# Fitting a minibinder to a PTS sugar transporter subunit IIA

The surface this binder covers is a stretch of helices and loops, where a hydrophobic patch lies beside histidines, a tyrosine and an arginine. It belongs to PTS sugar transporter subunit IIA from Bacillales. All structures and binding outcomes here come from computed models of the complex, not from measurements.

Target sequence: MQLSANLISLDVEADSAEAAIRKAGALLVEENIVEESYVDAMVKGFQDVGPYIVLAPSIAIPHARPEHGVLQQNVSLVRLKNPVEFGHPTNDPVQLVCAISGTDSTSHIGMLQSLASVLGDKAKLEIILNSHNITSVALIKSDDLKY

Starting binder: DEEPKEIIKIIISILKKIIEDNGEFLTNPKIIKAAIKITEYLLEYADEEDEDFEELRYILDALLFALFILLVKNQ

In silico complex, binder last:
């Protein structure tokens, strides 16, 4: 998996978790990856269930069921200018919001695995958190974790 | 009867404590894998329209992501 430059936004301002989720979802809508209803579903899931989309320290991975409006498999990446509280007891505040659109459970799990290979890699994460250049972030590639 | 639903809620509470762990449970792949299996079992039992179903889906994602992160860091 490789991040698309059109699906990356750095130093994004958001004053709430819901705003941050919508910013990440909007990138997917603009590129015809998901419908607006999918973004609404991600926000509703966060509102209804709570902050368990914050899957690791400072990293939220919002998503919804494919029937709510997934058109294509992809991922967006938003780096927040200022970290935002999502309400997670141990992983807050959030700096990175990666919205994912899986077409089924297999693609969903594969995308989580690919994101982990990037975000769990110290050198790659350092580029994502500190780069001033979207192109540098877009060049990052996931590794295959299956050996 | 309401008793099975109460047991499921207790299990969900335990799973939430596991995913909220700050270095005790989420660094042990055997615990993560066991929690994944329990969560997958509960998802097969849960009604897709139930609030518990969505909660279990998010719990599963957190456990999977933690396992994948652990695998990356241990390479």
């Amino acid at each position: 998996m490789q991040l698309s430059a059109n699906l990356i936004s750095l130093d994004v301002e958001a004053d709430s978790a819901e705003a941050a989720i919508r910013k990440a979802g909007a990138l997917l809508v603009e590129e015809n990856i998901v419908e607006e209803s999918y973004v609404d579903a991600m926000v509703k899931g966060f509102q209804d269930v709570g902050p368990y989309i914050v899957l690791a320290p400072s990293i939220a991975i919002p998503h919804a069921r494919p029937e709510h409006g997934v058109l294509q498999q992809n991922v967006s990446l938003v780096r927040l200018k200022n970290p935002v509280e999502f309400g997670h007891p141990t992983n807050d505040p959030v700096q990175l919001v990666c919205a994912i659109s899986g077409t089924d459970s297999t693609s969903h799990i594969g995308m989580l695995q690919s994101l982990a290979s990037v975000l769990g890699d110290k050198a790659k994460l350092e580029i994502i958190l500190n780069s001033h250049n979207i192109t540098s972030v877009a060049l990052i590639k996931s590794d295959d974790l299956k050996y | 009867d309401e008793e099975p639903k109460e047991i499921i809620k207790i299990i969900i509470s335990i799973l939430k404590k596991i995913i909220e762990d700050n270095g005790e449970f989420l660094t042990n792949p055997k615990i993560i894998k066991a929690a994944i299996k329990i969560t997958e079992y509960l998802l097969e039992y849960a009604d897709e329209e139930d609030e518990d179903f969505e909660e279990l889906r998010y719990i599963l994602d957190a456990l999977l992501f933690a396992l994948f992160i652990l695998l990356v860091k241990n390479q």

The binder is a helical protein of 75 residues. At the start, its helix 4 makes most of the contacts, while helix 1 reaches the target's Y52. Each round makes a replacement in the running best and compares the variant with it.

## Round 1: D61->S

Q: Binder D61, in helix 4, hydrogen-bonds to target H63 and H108 and packs against them and L112. Is the D61->S variant predicted to out-bind the running best?

A: Yes, it is, and it becomes the running best. Serine keeps the hydrogen bonds to the histidines, and binder Y58 gains one to the backbone of target H63. A small, neutral hydroxyl probably serves these partners without the cost of burying a charge beside a leucine.

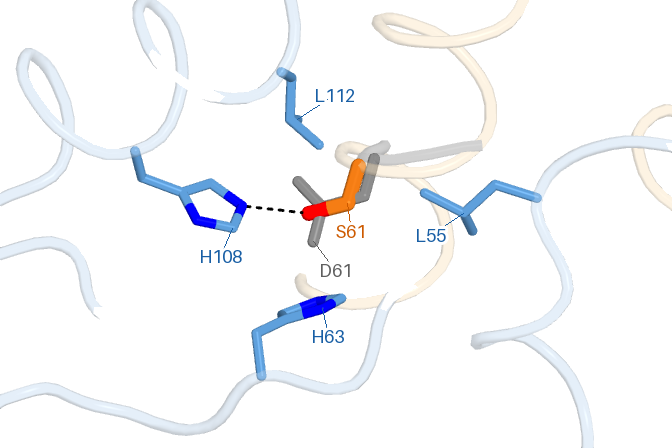
D61->S among target L55, H63, H108 and L112, with the old side chain gray, the new one orange and target residues blue. These views use one predicted model apiece and draw its polar contacts as dashes; some don't hold up in repeat predictions, and the text doesn't count them.

## Round 2: R57->Y

Q: Binder R57, in helix 4, rests against target R65, bringing like charges together. Does R57->Y show enhanced affinity in the model?

A: No, comparable, so R57 stays. The tyrosine packs against target H63, A64 and R65 and hydrogen-bonds to the A64 backbone. These contacts look favorable and do not explain the tie, though the original repulsion may simply be mild.

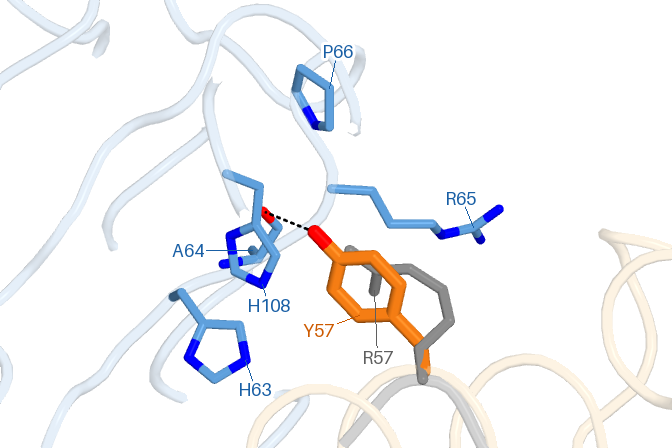
R57->Y near target H63, A64 and R65.

## Round 3: K33->E

Q: Binder K33, in helix 3, only grazes target Y147. Is K33->E predicted to be a gain-of-affinity replacement?

A: No, predicted affinity falls sharply, and K33 stays. The variant has no reliable modelled position on the target. So faint a contact cannot explain this, although reversing the charge could upset the binder's own electrostatics or its approach to the target's C-terminal end.

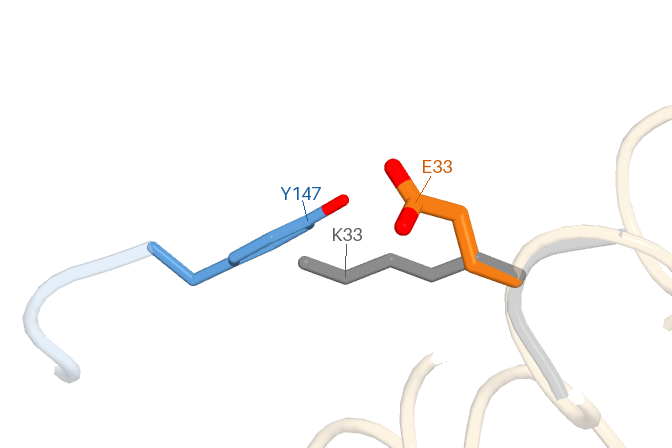
K33->E overlaid on the earlier pose, beside target Y147.

## Round 4: K16->S

Q: Binder K16, in helix 1, leans on target Y52. What is the predicted binding consequence of K16->S?

A: Improvement. The running best now carries D61->S + K16->S. Serine makes no lasting target contact, and binder I19 and E20 also let go of Y52. Meanwhile helix 3 engages: K33 hydrogen-bonds to the backbone of target K146, I36 packs against target Y147, and E40 meets target I109. Removing the long lysine seems to let the binder settle toward the other side of the site.

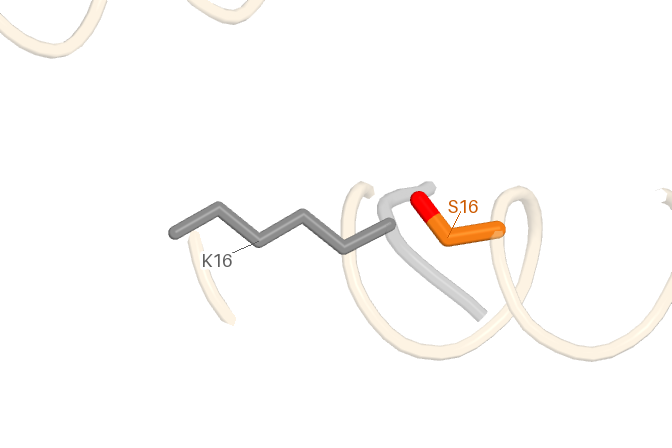
K16->S with the old binder overlaid on the new pose and no target residue close enough to draw.

## Round 5: E44->K

Q: Binder E44, in helix 3, lies against target I109. Can the E44->K variant out-bind the running best in the model?

A: No, it ties and is set aside. Lysine touches I109 too, while binder Y58 loses contact with target Y52. The contact at position 44 probably uses the side chain's carbon stem, making the charge at its tip unimportant.

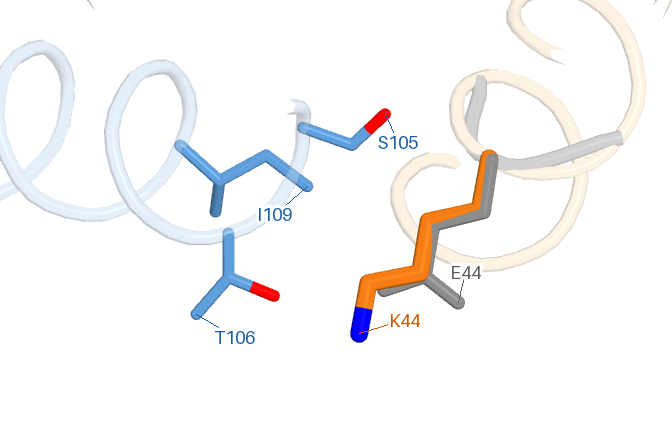
E44->K near target S105, T106 and I109.

## Round 6: K9->E

Q: Binder K9, in helix 1, has no consistent contact with the target. Does K9->E show enhanced predicted affinity?

A: No, comparable, and K9 remains. Glutamate also stays clear of the target. The position probably faces solvent, where either charge is comfortable.

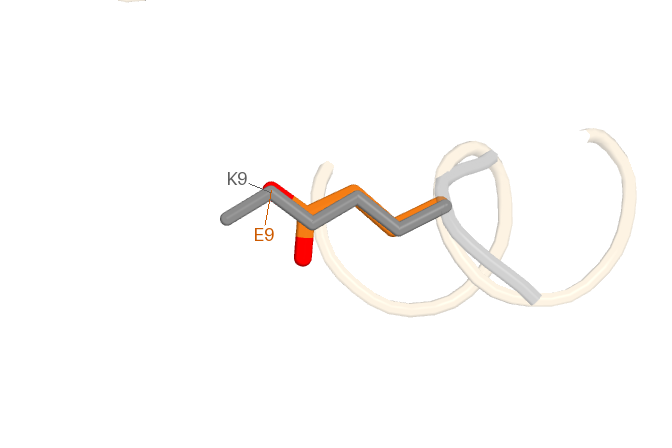
K9->E, with no target residue near enough to show.

## Round 7: E55->K

Q: Binder E55, in helix 4, packs against target V49 and Y52 and hydrogen-bonds to Y52. Is E55->K a gain-of-affinity replacement in the model?

A: No, it reduces predicted affinity and is dropped. Lysine keeps the packing but loses the hydrogen bond. Binder S16, I19 and E20 now contact Y52, while K33 and I36 release the target's C-terminal end, roughly reversing the shift of round 4. Glutamate can accept a hydrogen bond from the tyrosine hydroxyl, which lysine cannot, and that may help hold the binder's orientation.

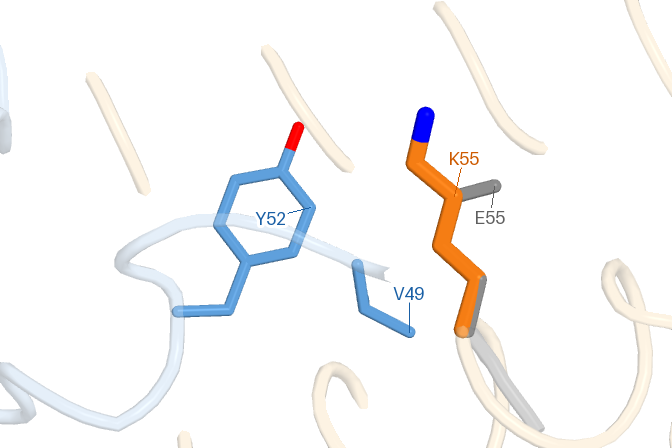
E55->K beside target V49 and Y52.

## Round 8: S61->G

Q: In the running best, binder S61 hydrogen-bonds to target H108. What verdict describes the predicted effect of S61->G on binding?

A: Decline. It is a large one, and serine stays. The model finds no dependable arrangement for the complex. Glycine removes the hydroxyl and tends to loosen helices, so it may cost both a polar anchor and the stability of helix 4.

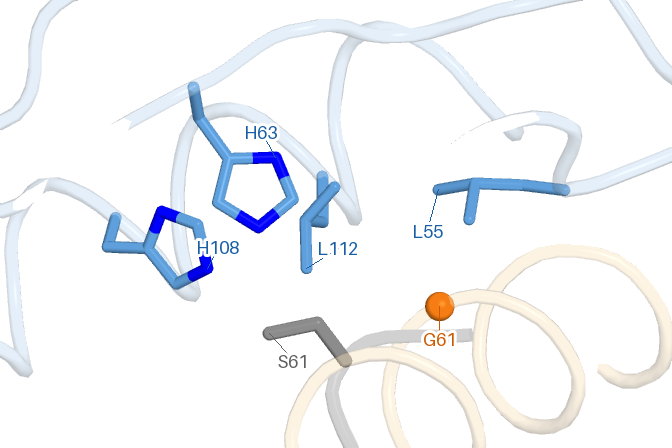
S61->G overlaid on the earlier pose, among target L55, H63, H108 and L112.

## Round 9: I7->K

Q: Binder I7, in helix 1, makes no regular contact with the target. Is the I7->K variant expected to out-bind the running best?

A: No, it falls far short and is discarded. The variant cannot be placed on the target with confidence, and interface contacts offer no explanation. The isoleucine may belong to the binder's hydrophobic core, where a charged lysine would disturb the fold.

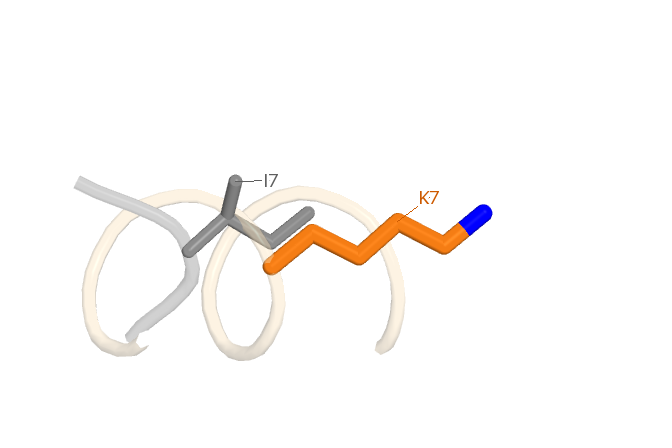
I7->K overlaid on the earlier pose, with no target residue close enough to draw.

## Round 10: E44->L

Q: Binder E44 still rests on target I109. Does the E44->L variant show enhanced modelled affinity over the running best?

A: No, comparable, so glutamate stays. Leucine also packs against I109; elsewhere, binder D47 gains packing with target S105 and binder E54 leaves target V49. The contact may be too exposed for a more hydrophobic side chain to pay off.

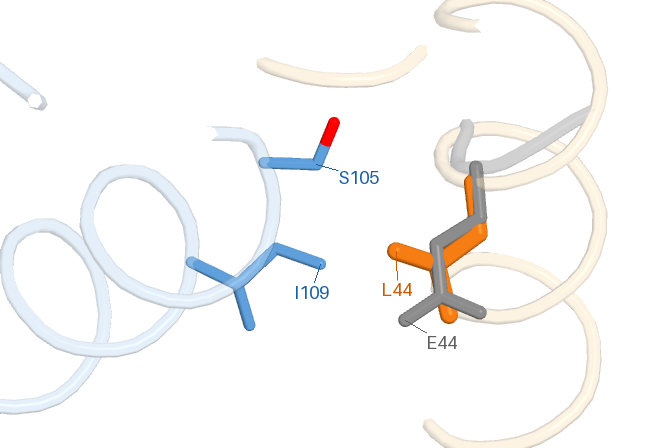
E44->L near target S105 and I109.

## Round 11: Q75->H

Q: Q75, the binder's last residue, just brushes target L145. Is Q75->H expected to be a gain-of-affinity replacement?

A: No, predicted affinity is about unchanged, and Q75 is kept. Histidine forms no persistent target contact. A chain end is often mobile, so neither residue is likely to contribute much.

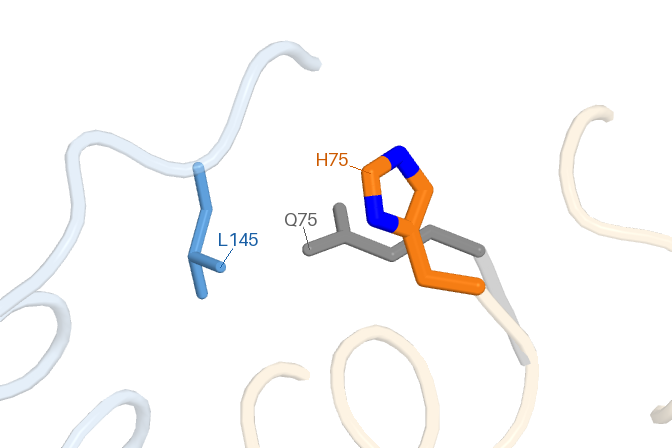
Q75->H near target L145.

## Round 12: F65->V

Q: Binder F65, in helix 4, sits among target L55, A56, I61, L112, L115 and A116. What does F65->V do to predicted binding?

A: Decline. The drop is large, and F65 stays. Valine still touches target L55, I61 and L112 but no longer reaches A56, L115 or A116. Binder K33 and E55 also lose their hydrogen bonds to the target. Valine is hydrophobic but apparently too short to fill this pocket, and its branched shape is less suited to a helix.

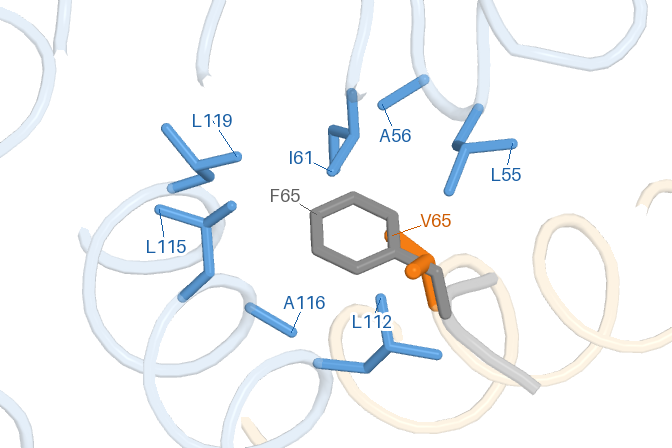
F65->V among target L55, A56, I61, L112, L115 and A116.

## Round 13: S61->P

Q: Binder S61 offers its hydroxyl to target H108 from within helix 4. Can the S61->P variant out-bind the running best in the model?

A: No, it falls far short and is not kept. Proline packs against target H63 but loses the bond to H108. Neighboring contacts rearrange, and the hydrogen bonds from binder D47 to the target's R65 and binder E55 to its Y52 disappear. Like glycine, proline lacks the hydroxyl and favors helices poorly, and it may kink this one.

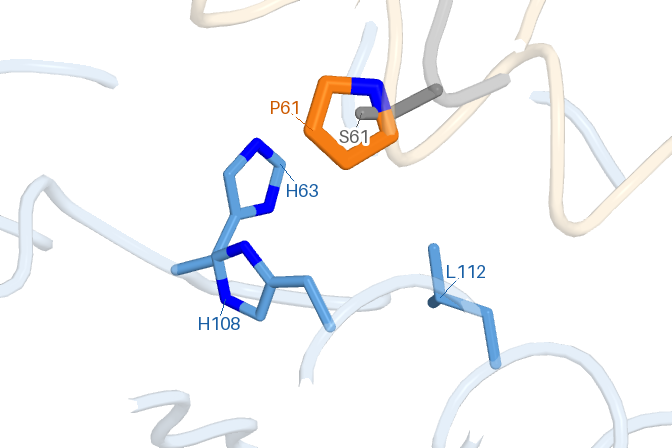
S61->P beside target H63, H108 and L112.

## Round 14: F68->L

Q: Binder F68, in helix 4, spreads across target I109, L112, Q113, A116, L145 and Y147. Does F68->L show enhanced predicted affinity?

A: No, comparable, so F68 remains. Leucine gives up I109 and L145 but keeps the rest. Binder E40 gains a hydrogen bond to target Q113 and binder L71 reaches target Y147, while binder K33 and D47 lose hydrogen bonds. This patch seems more forgiving than the pocket around binder F65, perhaps because neighbors can compensate.

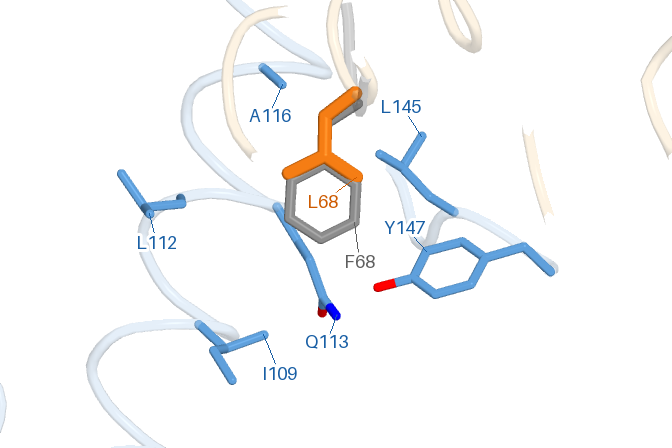
F68->L against target I109, L112, Q113, A116, L145 and Y147.

## Round 15: E44->R

Q: Binder E44 packs against target I109 from helix 3. Is E44->R predicted to be a gain-of-affinity replacement?

A: No, predicted affinity is essentially unchanged, and E44 stays. Arginine keeps the I109 contact and adds a hydrogen bond to target T106, while binder Y58 loses touch with target Y52. An exposed hydrogen bond competes with water, which may be why it adds so little.

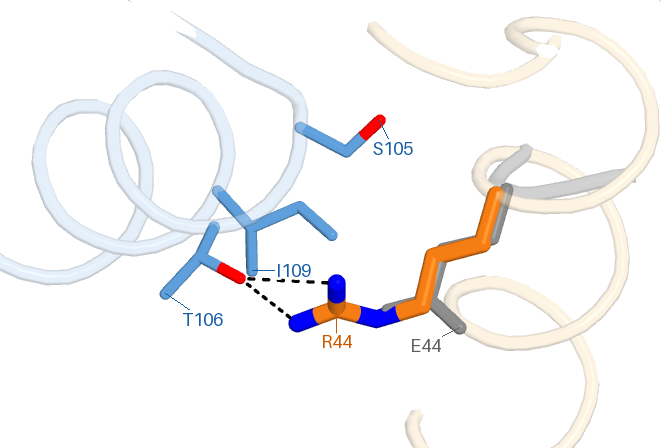
E44->R near target S105, T106 and I109.

## Round 16: E55->Y

Q: Binder E55 touches target V49 and Y52 and hydrogen-bonds to the latter. Which verdict sums up the modelled binding consequence of E55->Y?

A: Decline. Glutamate is retained. The new tyrosine packs only against V49, and binder Y58 also loses Y52. A salt bridge between binder E54 and target R65 appears but does not make up the difference. As with lysine, losing the hydrogen bond to Y52 is a likely cause.

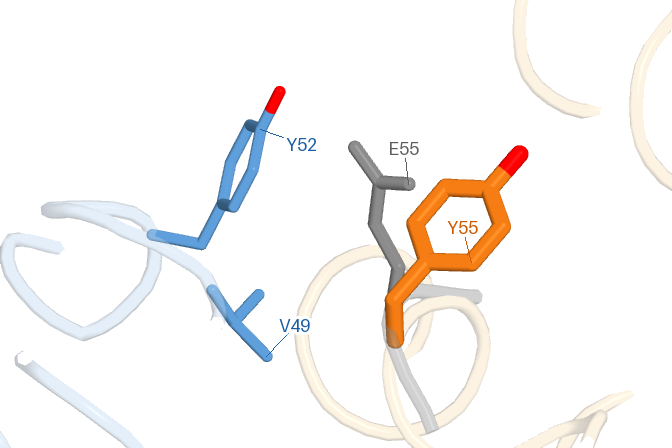
E55->Y beside target V49 and Y52.

## Round 17: E40->A

Q: Binder E40, in helix 3, packs against target I109 and Y147 and hydrogen-bonds to Y147. Is the E40->A variant predicted to out-bind the running best?

A: No, it ties, and E40 stays. Alanine scarcely reaches I109 and loses Y147, while binder D47 gains packing with target S105. The glutamate's contacts may be worth little, or alanine's preference for helices may offset their loss.

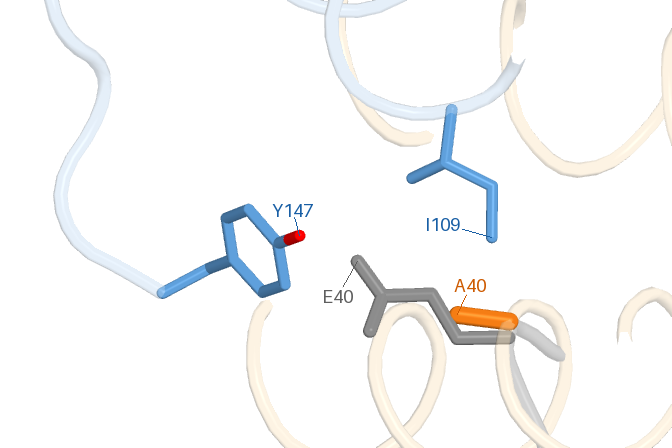
E40->A near target I109 and Y147.

## What this target wants from a binder

The best design overall carries D61->S + K16->S. It is predicted to bind better than the starting design, with a confidently modelled interface.

Final binder: DEEPKEIIKIIISILSKIIEDNGEFLTNPKIIKAAIKITEYLLEYADEEDEDFEELRYILSALLFALFILLVKNQ

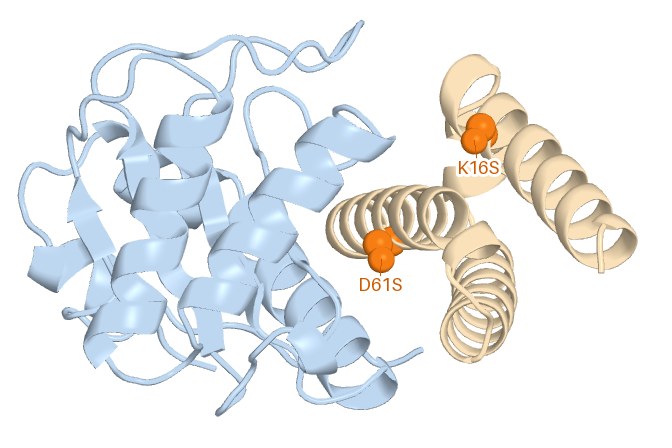
The final complex, with the target pale blue, the binder pale orange and the side chains that differ from the start as orange spheres.

The predictions favor an interface carried by binder helix 4. Position 65 wants a large hydrophobic side chain, here phenylalanine, to fill the pocket around target L55, I61, L112 and L115. Position 68 accepts phenylalanine or leucine against target L112 and A116. Binder Y58, L64, I69 and V72 extend the packing, though none was tested by replacement.

Among polar contacts, the models prefer a small, neutral hydroxyl at binder position 61, facing target H108, and glutamate at position 55, bonded to target Y52. They also favor serine over lysine at position 16, apparently because it lets helix 3 meet target K146 and Y147. Binder positions 9, 40, 44, 57 and 75 tolerate the replacements tried, without a predicted gain.

The predictions argue against shrinking binder F65 to valine, placing glycine or proline at 61, or putting lysine or tyrosine at 55. They also disfavor K33->E and I7->K, a reminder that a residue with little or no target contact may still need to be kept.